# Editing a nanobody against an AsnC family protein

The surface this nanobody covers centers on a helix of an AsnC family protein from Salipiger, where charged and hydrophobic side chains lie side by side. Nothing here is measured in the laboratory: structures and binding outcomes alike are computed predictions.

Target sequence: MTTCVFVQIRCTPGTTYKVAEDIALKEIHSELYSTSGEWDLLVKLYIPDDADIGHYINENLADVKHIERTLTTLTFKAF

Starting nanobody: QVQLQESGGGLVQAGGSLRLSCAASGNSDERRLMGWYRQAPGKEREFVAAIYSDGKTRYADSVKGRFTISRDNAKNTVYLQMNSLKPEDTAVYYCASILFEYWGQGTQVTVSS

Predicted complex (target, then binder):
Amino acid sequence: MTTCVFVQIRCTPGTTYKVAEDIALKEIHSELYSTSGEWDLLVKLYIPDDADIGHYINENLADVKHIERTLTTLTFKAF
Amino acid sequence: QVQLQESGGGLVQAGGSLRLSCAASGNSDERRLMGWYRQAPGKEREFVAAIYSDGKTRYADSVKGRFTISRDNAKNTVYLQMNSLKPEDTAVYYCASILFEYWGQGTQVTVSS
């Protein structure tokens, strides 16, 4: 069983596609978008229910350069 | 749009070598991160190797040291040199524009023991 989680990522200016490429190679996302506004990328992923969500995200993103900030949103129910 | 055409697959004995080619055309901004995936019968497609536009590379652990990905930007072609081939490398190999999820039609690689 998995939990759907969204991660918004703010990248260093000019690096959004490089960050997106590095994330794509992690093979963790179901969807990946560039976005307008305060955030540069939106990642949709499914995390195993027996995993620590914070550690899971950190293990996959810690070595991705040019990430300034992240915001993780947990979900409860899909309709 | 990006179009991808693989070639170079075939039958080879274990321990042998093959070189796959991927001719790419279309939007150059969508051909930055290129790579190879493979799919054996009854299995999910798995990552093999990737190459960034600046030439940096990544490999799956199972092929590291045996396979080399390279690119020739003048010819818009990506290569996969496969050495020391094993029967478990048998699969259809797909070229991909990874971030934009464009795929080629695949080329069969069969490694006999």

Numbering runs sequentially along each chain rather than following an antibody scheme. Every edit is to the binder, and each candidate is built on and compared with the current lead, initially the starting nanobody.

## L33F, Y52V and I98V

Binder Leu33 (CDR1), Tyr52 (CDR2) and Ile98 (CDR3) all rest against target Leu25. Leu33 also touches target Glu21, and Tyr52 hydrogen-bonds to target Asp22. Do L33F, Y52V and I98V together hurt or help predicted binding?

They hurt it badly, and no reliable binding arrangement emerges. Reshaping so much around target Leu25 may spoil the fit, but no single edit can be blamed.

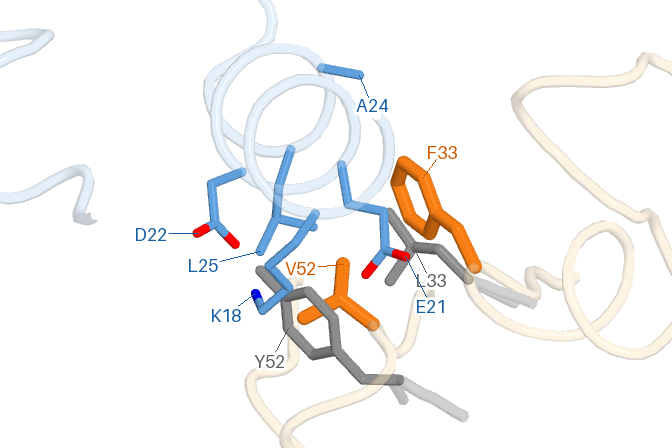
Y52V and L33F near target Glu21, Asp22 and Leu25, with old side chains gray, new ones orange and target residues blue. The close-ups each come from a single predicted structure, whose polar contacts are dashed; the discussion ignores those that don't recur across predictions.

## Y52T

Y52T puts a small threonine in place of the tyrosine that reaches target Asp22 and Leu25. Is the target predicted to be held more firmly?

Yes, and this candidate becomes the current lead. Thr52 lies against target Glu21 and Leu25. The backbones of binder Leu33 and Ser53 now hydrogen-bond to target Glu21, and Leu33 reaches target Ala24, though binder Phe47, Ala50 and Ile98 lose their packing against target Leu25. The smaller side chain probably lets the loops settle closer to the glutamate.

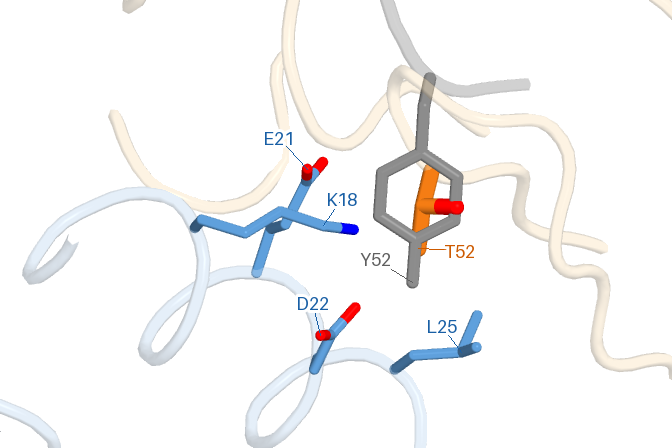
Y52T beside target Lys18, Glu21, Asp22 and Leu25.

## T52W

T52W swaps that threonine, nestled against target Glu21 and Leu25, for a bulky tryptophan. Is this candidate expected to bind worse?

Yes, so the lead keeps Thr52. Trp52 hydrogen-bonds to target Glu21 and covers Leu25, binder Phe47 and Ile98 regain that leucine, and binder Glu101 hydrogen-bonds to target His29. However, the backbone bonds to target Glu21 disappear, and the gains apparently fail to repay that loss.

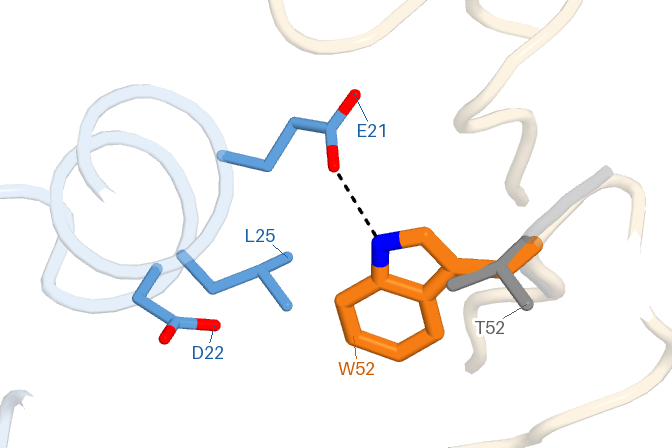
T52W near target Glu21, Asp22 and Leu25, with the old binder laid onto the new pose.

## R32G, L33Y and F100I

Binder Arg32 forms a salt bridge with target Glu21 and leans on Tyr17, which binder Phe100 grazes. Leu33 spans target Glu21, Ala24 and Leu25. Do R32G, L33Y and F100I weaken predicted binding?

Yes, they do. Tyr33 keeps the leucine's packing partners but loses its backbone bond, Gly32 only brushes target Glu21, and Ile100 makes no lasting contact. Losing the salt bridge is a plausible cost, although these edits cannot be separated.

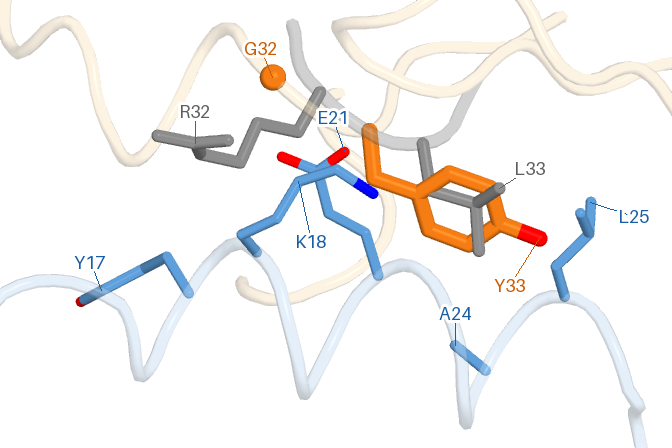
L33Y and R32G near target Tyr17, Glu21, Ala24 and Leu25.

## L33K

L33K puts a charge where the binder's leucine meets target Glu21, Ala24 and Leu25. Does that harm or aid modelled binding?

It does great harm, leaving no dependable pose. A lysine might seem a natural partner for the glutamate, but this position also covers nonpolar side chains, where burying a charge is probably costly.

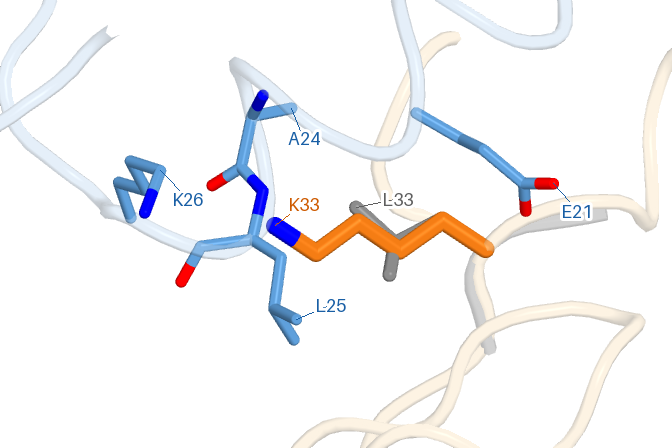
L33K overlaid on the lead's pose, near target Glu21, Ala24 and Leu25.

## L33N, R58T and L99R

Besides Leu33 on the helix, binder Arg58 lies along target Leu25, Lys26 and Glu27, and binder Leu99 sits on target Ala20 and Glu21. Would L33N, R58T and L99R give a firmer predicted grip?

No, a far looser one, with no trustworthy pose. Turning both leucines polar likely removes hydrophobic packing, though shortening Arg58 may also matter.

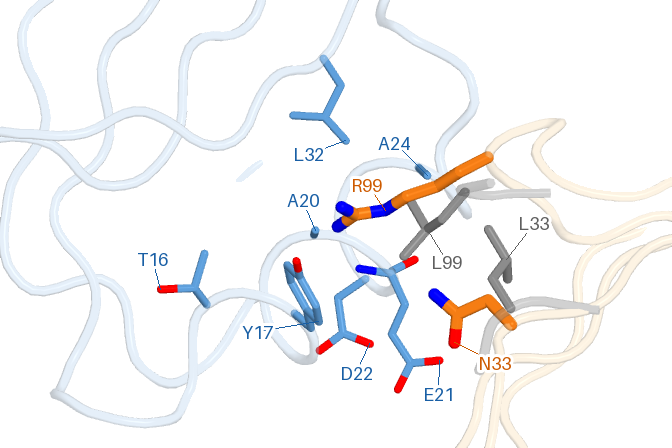
L99R and L33N overlaid on the lead's pose, near target Tyr17, Ala20, Glu21 and Ala24.

## R31L, T52W and E101R

Binder Arg31 and Glu101 have no stable contact with the target, while Thr52 touches target Glu21 and Leu25. With R31L, T52W and E101R, is binding predicted to be worse?

No, it is better, and all three edits enter the current lead. Arg101 lies against target His29, hydrogen-bonding to it and to the backbone of His29 and Ser30. Trp52 again bonds to target Glu21 at the expense of the binder's backbone bonds. Binder Phe47 and Ile98 return to target Leu25, and Leu99 reaches target Tyr17.

Since T52W alone scores worse, its companions appear to tip the balance. Arg101 is the likelier contributor because Leu31 stays off the target, but neither is tested alone.

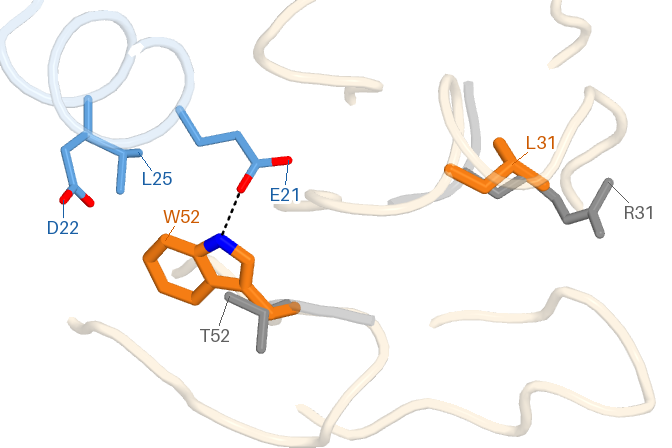
T52W and R31L with target Glu21, Asp22 and Leu25, the old binder laid onto the new pose.

## L99T

Binder Leu99 now fits against target Tyr17, Ala20 and Glu21. Does shortening it with L99T weaken computed binding?

Yes, severely. Thr99 keeps only target Ala20, and binder Arg101 loses a hydrogen bond to target His29. Threonine seems too short and polar to fill this spot.

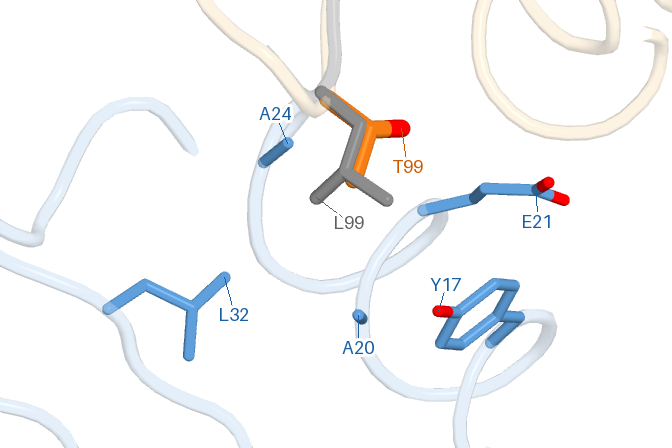
L99T near target Tyr17, Ala20, Glu21 and Ala24.

## R58K, F100Y and R101K

Binder Arg58 skims target Leu25, Phe100 rests on target Tyr17, and Arg101 engages target His29 and Ser30. Do the conservative edits R58K, F100Y and R101K hurt or help predicted binding?

They hurt. Lys58 remains peripheral, Lys101 keeps only the bond to target Ser30's backbone, and contact with target Tyr17 fades at binder positions 29, 32, 99 and 100. Lysine preserves charge but lacks arginine's broad hydrogen-bonding head, which may explain part of the drop.

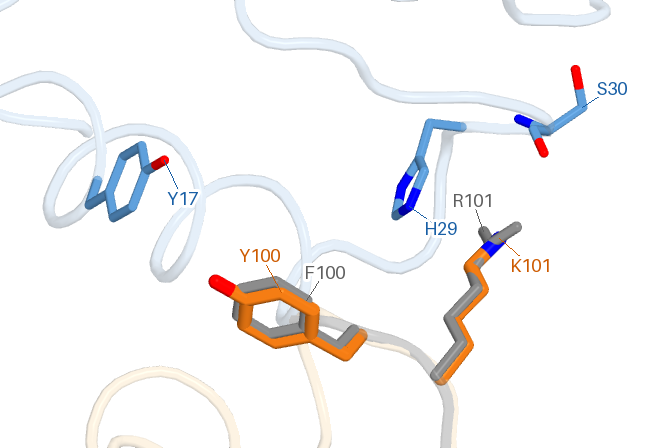
R101K and F100Y near target Tyr17, His29 and Ser30.

## L99Y

L99Y places an aromatic ring where the leucine meets target Tyr17, Ala20 and Glu21. Should we expect a tighter complex?

No, predicted binding is much weaker, and no convincing pose remains. The rigid ring and its hydroxyl probably cannot fit the space that suits leucine.

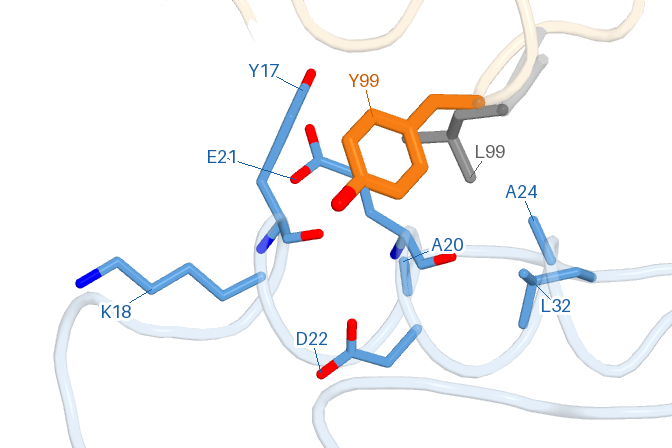
L99Y overlaid on the lead's pose, near target Tyr17, Ala20 and Glu21.

## L33V, L99Y and R101H

Here L99Y is joined by L33V, trimming the leucine on target Glu21 and Leu25, and R101H, shortening the arginine at target His29 and Ser30. Is this candidate a poorer binder in the prediction?

Yes, far poorer, with its placement uncertain. L99Y does comparable damage alone, so we learn little about the other two edits.

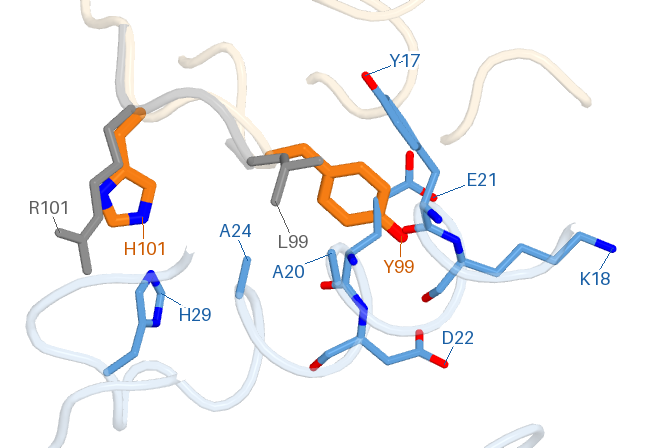
L99Y and R101H overlaid on the lead's pose, near target Tyr17, Ala20, Glu21 and His29.

## L33F, L99I and F100L

Binder Leu33 touches target Glu21 and Leu25, while Leu99 and Phe100 share target Tyr17. L33F, L99I and F100L keep all three hydrophobic. Do they weaken modelled binding?

Yes, greatly, and the binder finds no reliable pose. Shape appears to matter as well as hydrophobicity, though the responsible edit is unknown.

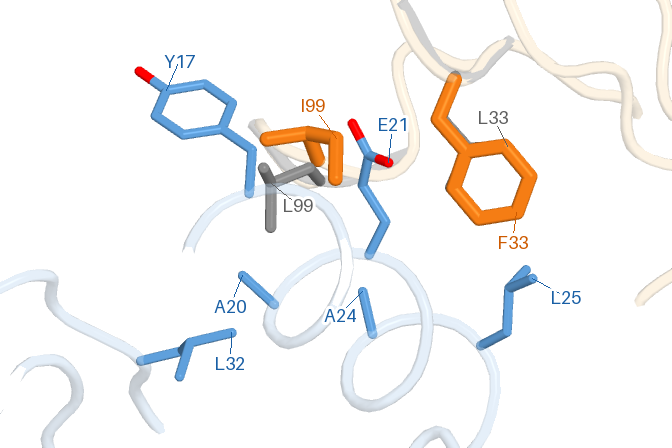
L99I and L33F overlaid on the lead's pose, near target Tyr17, Ala20, Glu21 and Leu25.

## A50Y, W52Y and L99V

Binder Ala50 lightly touches target Leu25, Trp52 bonds to target Glu21 and covers Leu25, and Leu99 spans target Tyr17, Ala20 and Glu21. Are A50Y, W52Y and L99V expected to hinder or help binding?

They hinder it greatly, and no pose can be trusted. Tyr50 may crowd the interface while Val99 falls short, but both explanations are guesses.

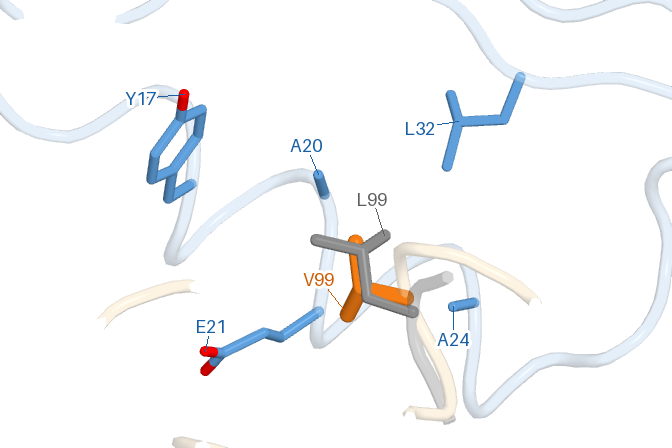
L99V near target Tyr17, Ala20, Glu21 and Ala24.

## L33R, L99V and F100Y

L33R brings a charge to the leucine site on target Glu21 and Leu25, while L99V and F100Y alter residues touching target Tyr17. Is the predicted hold any firmer?

No, it is much weaker, without a credible pose. That echoes L33K and L99T, suggesting trouble from a buried charge, a shortened side chain or both.

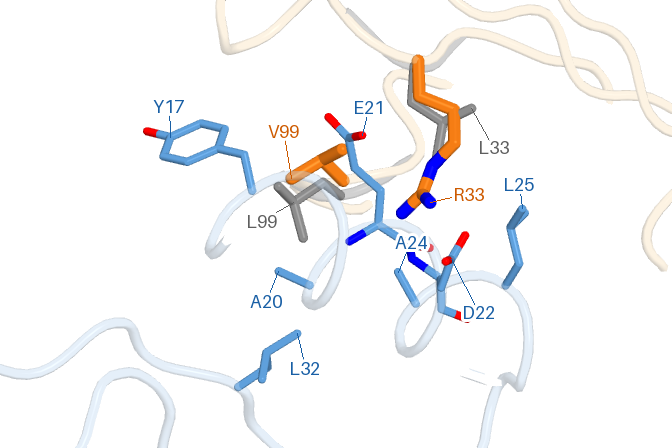
L99V and L33R overlaid on the lead's pose, near target Tyr17, Ala20, Glu21 and Leu25.

## L99F

L99F offers target Tyr17, Ala20 and Glu21 a ring with no hydroxyl in place of the leucine. Does this candidate fare worse in predicted binding?

Yes, far worse, and the binder shifts. Phe99 touches target Ala20, Ala24 and Leu32, and its backbone bonds to target His29. Binder Arg58 takes over the salt bridge to target Glu21 from Arg32, while binder Asp29 and Arg32 leave target Tyr17. The ring seems to fit only by displacing the binder, so fresh contacts need not mean improvement.

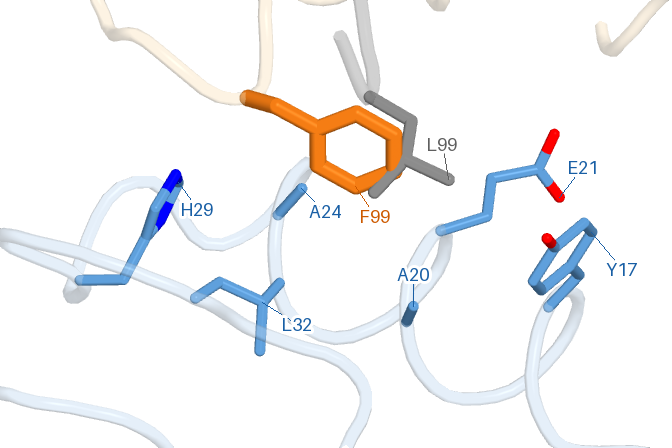
L99F near target Tyr17, Ala20, Ala24, His29 and Leu32.

## K56T

Binder Lys56, in CDR2, has no persistent contact with the target. Does K56T weaken predicted binding?

No, it strengthens it, and the edit is carried forward. Thr56 also stays clear of the target, and the only new feature is binder Arg58 approaching the like-charged target Lys18. The contacts do not explain this gain.

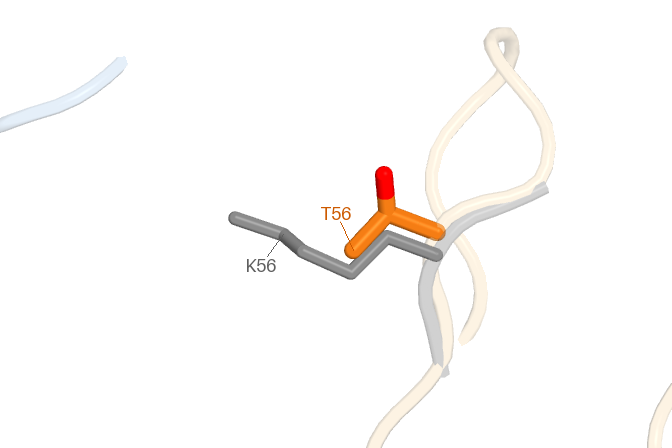
K56T, with no target residue close enough to be drawn.

## What this target asks of a binder

The best design carries R31L, Y52W, K56T and E101R relative to the start. It is predicted to bind far better, with a confidently modelled interface.

Final nanobody: QVQLQESGGGLVQAGGSLRLSCAASGNSDELRLMGWYRQAPGKEREFVAAIWSDGTTRYADSVKGRFTISRDNAKNTVYLQMNSLKPEDTAVYYCASILFRYWGQGTQVTVSS

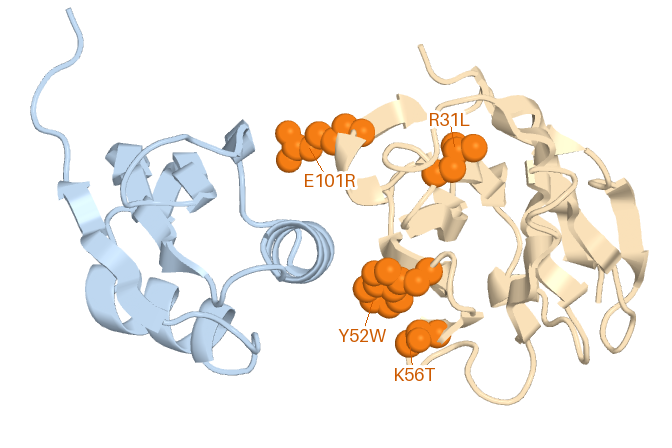
The whole final complex, with the target pale blue, the binder pale orange and side chains that differ from the start as orange spheres.

The predictions favor hydrophobic cover for target Leu25, supplied by binder Leu33, Phe47, Trp52 and Ile98, alongside polar partners for target Glu21: a salt bridge from Arg32 and a hydrogen bond from Trp52. Position 52 depends on context, since threonine is preferred until tryptophan arrives with Leu31 and Arg101. That arginine appears to suit target His29 and Ser30, while binder Asp29, Arg32 and Phe100 rest on target Tyr17.

The clearest predicted preference is for leucine at binder position 99, against target Tyr17, Ala20 and Glu21. Threonine, phenylalanine and tyrosine each fare much worse there. Every candidate that replaces Leu33 also falls behind, though only lysine is tested alone. The predictions therefore favor keeping both leucines, avoiding charge at position 33, and avoiding aromatic or small polar side chains at position 99.